# Designing an antibody Fv against a DUF1904 protein

The target is a DUF1904 domain-containing protein from Bacillota.

Target sequence: MPQIRIRGVKKEDIKTISKEMVDNLEKIIGCPRDYFTIEVLNSTFIQDGEETDGYPFVEVAWFDRGQEIRDKVAEEITMRVKGVTGANVVDVAFSTFEKNSYYENGGHF

Starting Fv, with each chain numbered sequentially: VH: QVQLQESGAGLVKPSETLSLTCGVAGGSVSGYYQSWIRQPPGKGLEWIGEISRGGSIYYNPSLKSRVTISVDTSKSQFSLKLSSVTAADTAVYYCARINGGIADFPGFAYWGQGTLVTVSS VL: DIQMTQSPSILSASVGDRVTITCRASQSINQYVAWYQQKPGKAPTLVIYDTDDLQSGVPSRFSGTESGTEFTLTISSLQPDDFATYYCQQRYANSITFGQGTKLEIK

In silico complex, binder last:
């Protein structure tokens, strides 16, 4: 289940690209479409006591699919976010769930 | 324990509609990936379609024009209709569910016993 | 549309043998693969899910591996109860495909 958490990007920009991005991520990952969750997080960025504009930061939390798939997912997300925001830098980071530590309705694998 | 049971007419005439229902006992029909799968006598398994956990319905492209899958949550049932049947649609029909949530890759952990549907003139 | 080509169609073996059944995906992308055992007149039963995870209650002599587009079910020491037909199954997005099946017969 890929949970895609996005900071430093306006929700309207993500709404614009989300369908096409998930279409491509389905092909890359091969998981069911309902497994994708996209959250746009309202974030305040602080540097040296001051608020800053921040930058696009995307976290993908999932059950790992290996380096080749991570590379392709990061490429797709980066391209889409750059395209809609015009940002020079987009960071994508992966967090891996462990099956026996992920609970749904009180159970795990 | 979740248990699945297929029901419906075992004999269907050519050009008519095959109609089956999967009853779900010991759990909810909502929020789970569930499929219809068939097996012609002496042949392999063919996936017909699924209901996603969110309620979206997806079909095998080769059958899409003739297939309808639906859910009745009040009766804990999901159903298959296959229109314009021919002898090629004679098969054992199964309903199946993946185990639990979104954390894992689809393996059908729960199967009904299967029901033979014969298409015959 | 991803196809799964399963081989061999028929495999003859003796109790105690190590046997290997192979499915090849038509595209070079990581896919979710499950393996099923089916005995005559019965519904399939899940053996392996997520390519290499044993379903609860399945003996440890069953294992799964992958290499590129090839997925393999291995039975390390064949038992009488293991003679059955085996199917691989993959999911690509919201589409599911089964292999053609391998009938494992007593030699």
């Amino acid at each position: 289940m890929p949970q895609i958490r996005i900071r430093g990007v306006k929700k309207e920009d993500i709404k614009t690209i989300s369908k096409e991005m998930v279409d491509n991520l389905e092909k890359i990952i091969g998981c069911p479409r309902d497994y994708f969750t996209i959250e746009v997080l309202n974030s305040t960025f602080i540097q040296d006591g001051e608020e800053t504009d921040g930058y696009p930061f995307v976290e993908v939390a999932w059950f790992d699919r290996g380096q080749e798939i991570r590379d392709k997912v990061a490429e797709e997300i980066t391209m889409r976010v750059k395209g809609v925001t015009g940002a020079n830098v987009v960071d994508v980071a992966f967090s891996t769930f462990e099956k026996n530590s992920y609970y749904e309705n009180g159970g795990h694998f | 324990q979740v248990q699945l049971q297929e029901s419906g007419a075992g004999l269907v005439k050519p050009s008519e509609t095959l109609s089956l229902t999967c009853g779900v006992a010991g759990g909810s029909v909502s929020g789970y990936y569930q499929s219809w799968i068939r097996q012609p006598p002496g042949k392999g398994l063919e996936w017909i379609g699924e209901i996603s956990r969110g309620g979206s319905i997806y079909y095998n492209p080769s059958l899409k024009s003739r297939v309808t899958i639906s859910v009745d949550t009040s009766k804990s049932q999901f159903s298959l209709k296959l229109s314009s049947v021919t002898a090629a649609d004679t098969a054992v029909y199964y309903c199946a569910r993946i185990n639990g949530g979104i954390a894992d890759f689809p393996g059908f952990a729960y199967w009904g016993q299967g029901t033979l549907v014969t298409v015959s003139s | 549309d991803i196809q799964m080509t399963q081989s061999p169609s028929i495999l003859s073996a003796s109790v105690g043998d190590r046997v290997t059944i192979t499915c090849r995906a038509s595209q070079s992308i990581n896919q979710y693969v499950a393996w099923y055992q089916q005995k005559p007149g019965k519904a399939p039963t899940l053996v392996i899910y997520d390519t290499d995870d044993l379903q609860s209650g399945v003996p440890s002599r069953f294992s799964g591996t992958e290499s590129g587009t090839e997925f393999t079910l291995t039975i390390s020491s064949l038992q009488p109860d293991d003679f059955a037909t085996y199917y691989c199954q993959q999911r690509y997005a919201n589409s599911i495909t089964f292999g053609q099946g391998t009938k494992l017969e007593i030699k």

All structures and binding effects described here are computed predictions; none is measured.

## The antibody's binding loops

Round 1 changes light aspartate 50 to tyrosine in CDR-L2. The mutation is predicted to weaken binding. An aromatic ring replaces a negative charge, but neither design can be placed reliably on the target, so contacts offer no explanation. The starting design remains the parent sequence, the best so far, on which the next round builds.

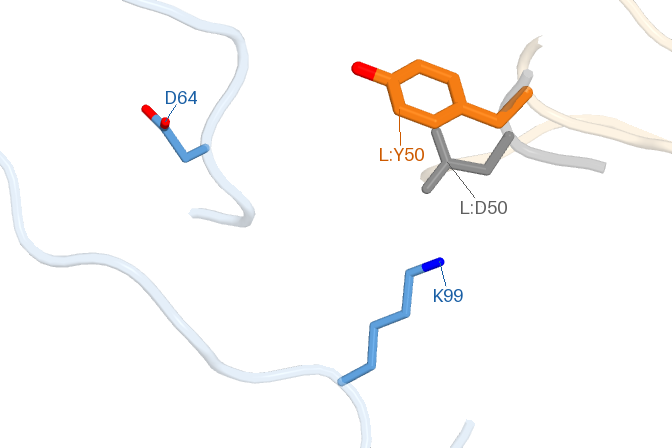
Light aspartate 50 to tyrosine near target Asp64 and Lys99, with the old side chain gray, the new one orange and target residues blue. These views use one predicted model apiece and draw its polar contacts as dashes; the text counts only contacts that most of the models share.

Round 2 combines heavy asparagine 99 to valine and isoleucine 102 to threonine in CDR-H3 with light tyrosine 92 to alanine in CDR-L3. Predicted affinity decreases. There is still no dependable complex to interpret.

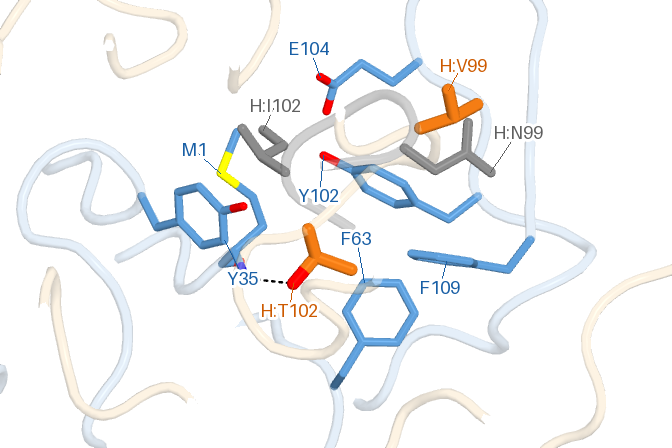
Heavy asparagine 99 to valine and isoleucine 102 to threonine, near target Tyr35, Glu104 and Phe109.

Round 3 changes heavy glycine 54 to arginine in CDR-H2, heavy isoleucine 102 to arginine and light tyrosine 92 to phenylalanine. The modelled interface improves, and all three enter the parent sequence. A credible binding orientation emerges: heavy Arg54 lies against target Asp34 and forms a backbone hydrogen bond to it, while light Phe92 rests on target Lys27 and Gly30. Heavy Arg102 only grazes target Tyr35, Tyr102 and Glu104. The arginines may suit their acidic neighbours, but neither forms a salt bridge, and no single mutation can be credited.

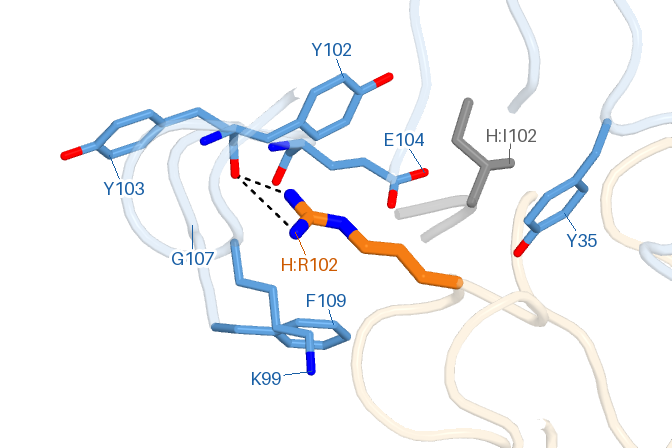
Heavy isoleucine 102 to arginine, near target Tyr35, Tyr102 and Glu104.

Round 4 takes heavy glycine 101 to threonine, light arginine 91 to lysine and light asparagine 94 to aspartate. The variant is inferior by the score. In the parent sequence, both light residues contact target Pro32, and light Asn94 hydrogen-bonds to the backbone of target Arg33. Aspartate's side chain lacks asparagine's hydrogen-bond donor, which might matter, though the new complex is too uncertain to tell.

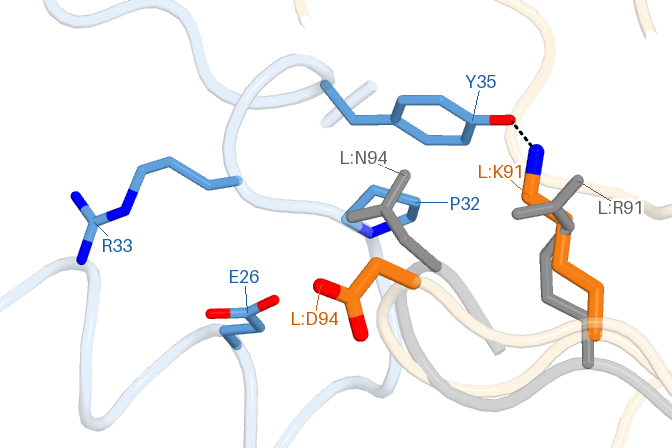
Light arginine 91 to lysine and asparagine 94 to aspartate, beside target Pro32 and Arg33.

Round 5 changes heavy asparagine 99 to phenylalanine, heavy phenylalanine 105 to tyrosine and light alanine 93 to lysine. Together they are predicted to diminish binding. Heavy Phe105 normally nestles against target Phe63, Lys99 and Phe109, and light Ala93 against target Glu26. All three replacements are larger, so crowding is plausible, but no reliable placement confirms it.

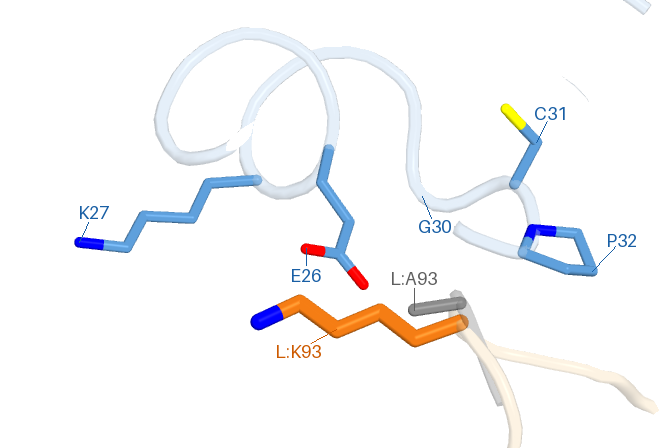
Light alanine 93 to lysine, near target Glu26 and Gly30.

## Around target Pro32 and Asp34

Round 6 introduces heavy arginine 53 to proline, heavy isoleucine 98 to valine and light asparagine 94 to histidine. Predicted affinity increases, and the trio is carried forward. Heavy position 53 shifts its contact from target Tyr35 to Asp34, and heavy Val98 now brushes target Tyr35. Light His94 preserves asparagine's contacts with target Pro32 and Arg33.

Elsewhere, hydrogen bonds appear from heavy Tyr32 to target Asn105 and from heavy Tyr33 to the backbone of target Asp34, and heavy Asp104 gains a salt bridge with target Arg65. The benefit may therefore come from the heavy loops settling differently.

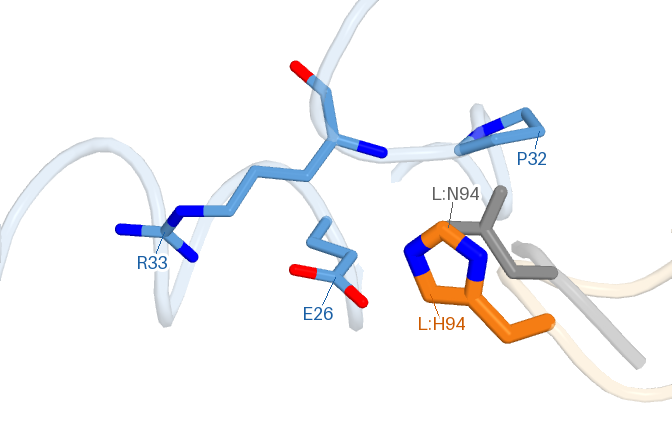
Light asparagine 94 to histidine, near target Glu26, Pro32 and Arg33.

Round 7 makes three heavy-chain mutations: serine 52 to glutamate, arginine 54 to threonine and phenylalanine 105 to valine. The modelled interface deteriorates sharply, with no trustworthy orientation left. Heavy Ser52 hydrogen-bonds to target Asp34 in the parent sequence, so glutamate could bring like charges together. Valine may also be too short to replace the ring's contacts with target Phe63 and Phe109.

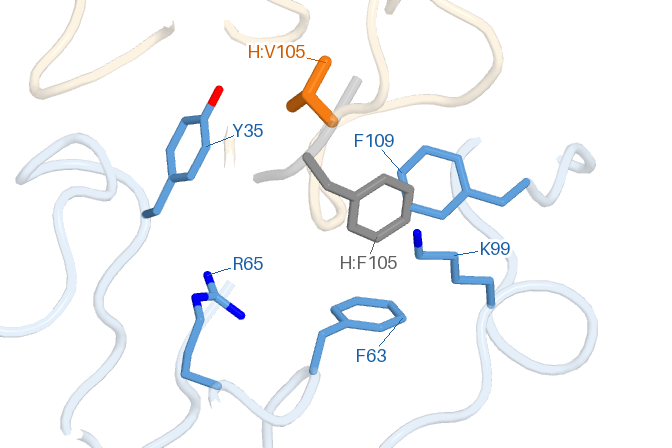
Heavy phenylalanine 105 to valine, near target Phe63, Lys99 and Phe109.

Round 8 changes heavy tyrosine 33 to tryptophan in CDR-H1, plus light glutamine 31 to glutamate and tyrosine 32 to aspartate in CDR-L1. Predicted affinity decreases steeply. In the parent sequence, heavy Tyr33 covers target Pro32, Asp34 and Tyr35, while light Tyr32 lies on target Gly30, Cys31 and Arg65, hydrogen-bonding to that arginine. Replacing either ring could be costly, but the variant's own contacts are unresolved.

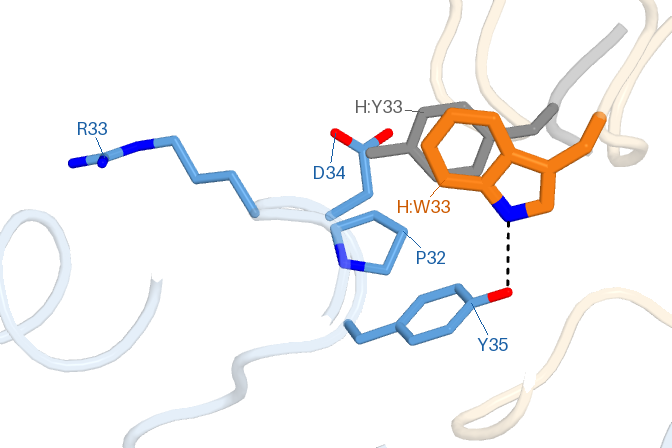
Heavy tyrosine 33 to tryptophan, beside target Pro32, Asp34 and Tyr35.

## The light-chain side of the interface

Round 9 changes only light tyrosine 32 to tryptophan. This is predicted to weaken binding greatly, and the model no longer settles on a complex. Aromatic character alone seems insufficient: tryptophan lacks the hydroxyl and may be too bulky to fit beside target Gly30 and Arg65.

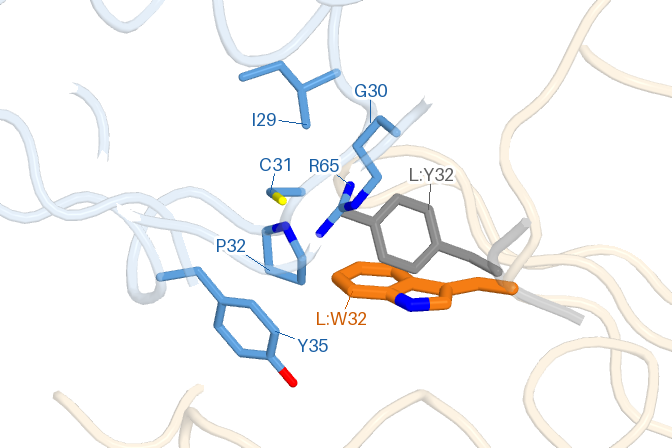
Light tyrosine 32 to tryptophan, near target Gly30, Cys31 and Arg65.

Round 10 takes light tyrosine 32 to serine. The result is inferior to the parent sequence by the score. Serine makes no lasting target contact, and light Asn30 loses its hydrogen bond to the backbone of target Ile29. The penalty is smaller than with tryptophan, suggesting that a gap here is easier to accommodate than excess bulk.

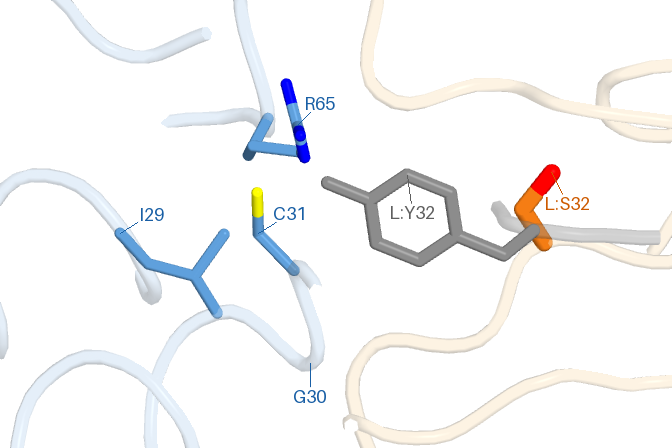
Light tyrosine 32 to serine, near target Ile29, Gly30 and Arg65.

Round 11 combines heavy phenylalanine 105 to threonine, light asparagine 30 to aspartate and light aspartate 50 to serine. The set is predicted to diminish binding severely. Light Asp50 forms salt bridges with target Arg65 and Lys99 in the parent sequence, which neutral serine cannot replace. The other mutations also alter contacting residues, and without a reliable complex the cause stays open.

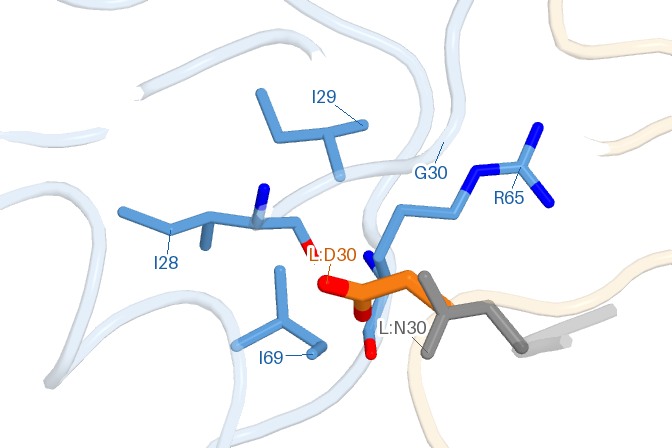
Light asparagine 30 to aspartate, overlaid on the parent sequence's pose near target Ile29 and Ile69.

Round 12 changes light tyrosine 49 to threonine in the framework. Predicted affinity decreases markedly. Tyrosine only skims target Phe109 and threonine makes no persistent contact, while heavy Asn99 and Asp104 actually gain contacts. These changes do not explain so large a loss; perhaps the ring supports neighbouring loops.

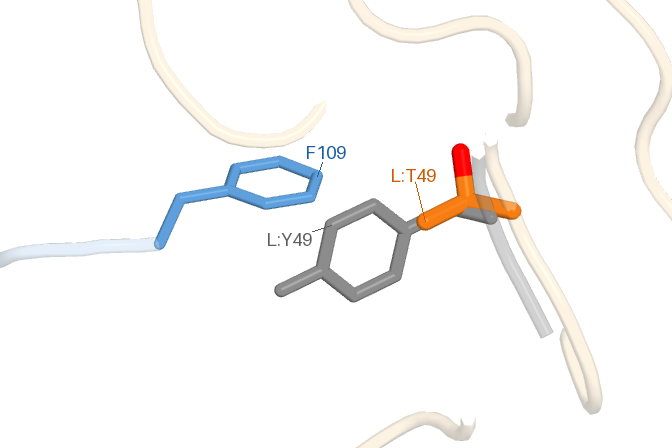
Light tyrosine 49 to threonine, beside target Phe109.

Round 13 takes heavy tyrosine 33 to leucine, light tyrosine 49 to leucine and light aspartate 53 to glutamine. By the score, the variant is far inferior, and its placement is uncertain. Glutamine cannot reproduce the salt bridge between light Asp53 and target Lys99, and leucine may fit target Pro32 and Tyr35 less well than the flat ring of heavy Tyr33.

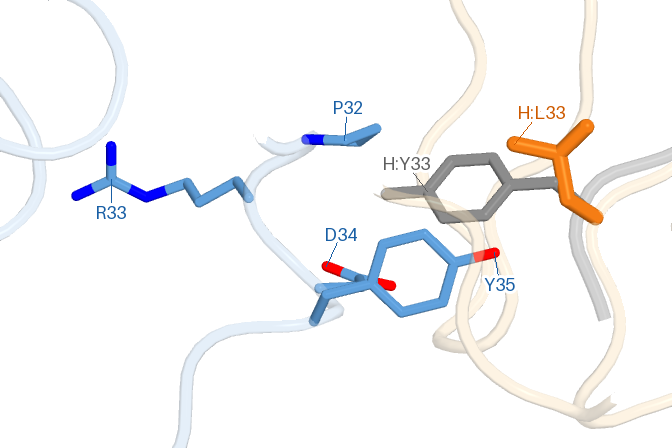
Heavy tyrosine 33 to leucine, overlaid on the parent sequence's pose near target Pro32, Asp34 and Tyr35.

Round 14 changes heavy proline 53 to alanine, light tyrosine 32 to glutamine and light alanine 93 to leucine. The modelled interface deteriorates greatly and loses its defined orientation. In the parent sequence, light Ala93 and target Gly30 share a backbone hydrogen bond, a close approach that leucine might obstruct. Losing light Tyr32 probably contributes too, given its single mutations.

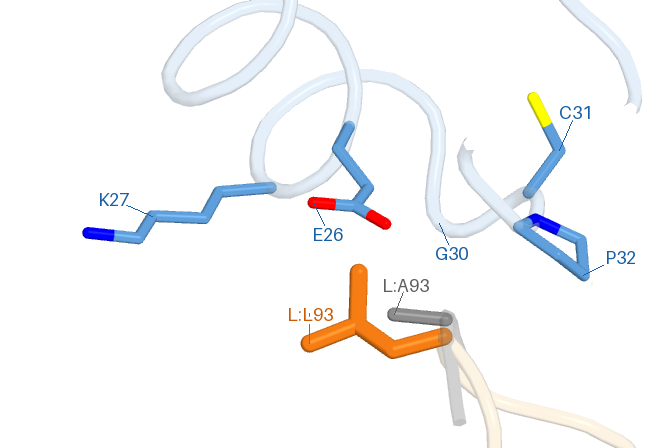
Light alanine 93 to leucine, near target Glu26 and Gly30.

Round 15 changes light asparagine 30 to arginine. Binding is predicted to weaken substantially. Asparagine's compact amide bonds to the backbone of target Ile29 and sits against target Ile69. A long, charged side chain may not fit there, although the variant yields no dependable contacts to check.

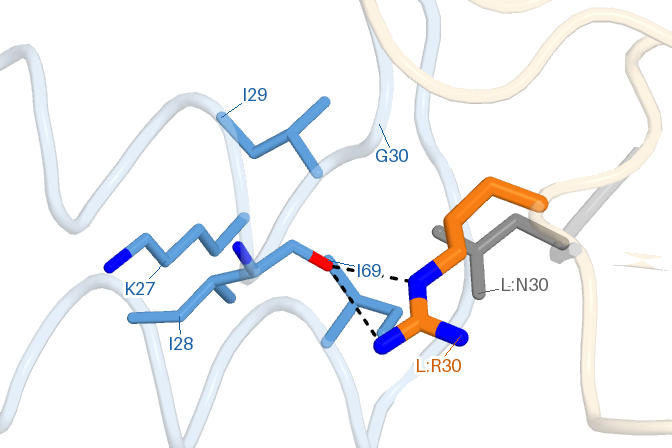
Light asparagine 30 to arginine, near target Ile29 and Ile69.

## The heavy loops beside target Tyr35

Round 16 combines heavy tyrosine 33 to histidine, heavy proline 106 to leucine and light histidine 94 to asparagine. Predicted affinity decreases sharply. Heavy His33 hydrogen-bonds to target Tyr35 but gives up target Asp34, and heavy Asp104 loses target Met1. These losses may outweigh the new contacts of heavy Leu106 with target Phe109 and light Asn94 with target Glu26.

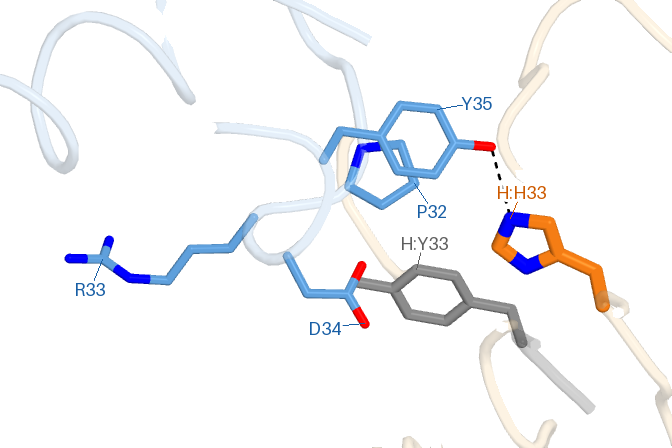
Heavy tyrosine 33 to histidine, beside target Pro32, Asp34 and Tyr35.

Round 17 changes heavy glycine 100 to serine in CDR-H3. The mutation is predicted to boost binding and is kept. Serine retains the backbone hydrogen bond to target Tyr35, adds a hydrogen bond to target Glu104 and touches target Phe109. Heavy Tyr33 also gains a bond to the backbone of target Arg33. A small hydroxyl side chain appears to fill unused space beside a polar partner.

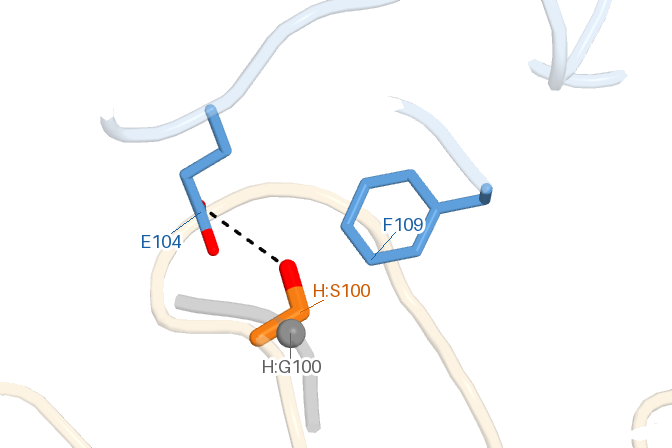
Heavy glycine 100 to serine, near target Glu104 and Phe109.

## The interface as a whole

The best design carries the mutations of rounds 3, 6 and 17. It is far superior to the start by the score, and its interface is predicted with moderate confidence.

Final sequence: VH: QVQLQESGAGLVKPSETLSLTCGVAGGSVSGYYQSWIRQPPGKGLEWIGEISPRGSIYYNPSLKSRVTISVDTSKSQFSLKLSSVTAADTAVYYCARVNSGRADFPGFAYWGQGTLVTVSS VL: DIQMTQSPSILSASVGDRVTITCRASQSINQYVAWYQQKPGKAPTLVIYDTDDLQSGVPSRFSGTESGTEFTLTISSLQPDDFATYYCQQRFAHSITFGQGTKLEIK

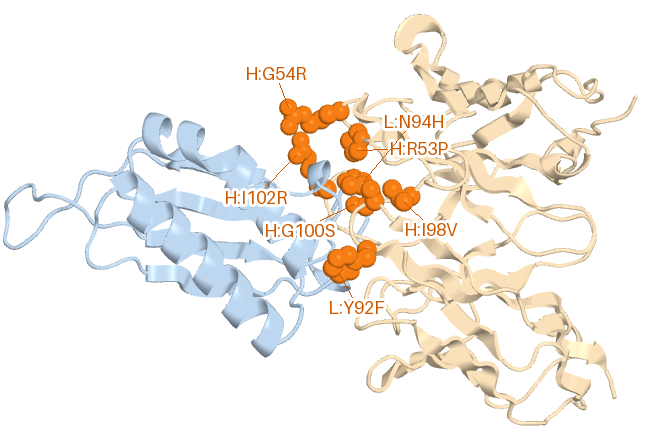
The final complex, with the target pale blue, the binder pale orange and side chains that differ from the start as orange spheres.

The predictions favor tyrosines at heavy 33 and light 32, which combine packing along the target's Ile29 to Tyr35 stretch with hydrogen bonding. Aspartates at heavy 104, light 50 and light 53 complement the basic patch of target Arg65 and Lys99, with heavy Phe105 providing nonpolar surface nearby. Compact polar residues suit the close approaches: heavy Ser52 at target Asp34, heavy Ser100 at target Glu104 and light Asn30 at target Ile29. Heavy Pro53, Arg54, Val98 and Arg102 and light Phe92 and His94 are supported only in combination.

Single mutations argue against tryptophan or serine at light 32, arginine at light 30 and threonine at light 49, where tyrosine is preferred despite scant target contact. More tentatively, the combined mutations suggest avoiding a negative charge beside target Asp34, extra bulk at light 93, and the loss of heavy Tyr33, heavy Phe105 or the salt-bridging aspartates.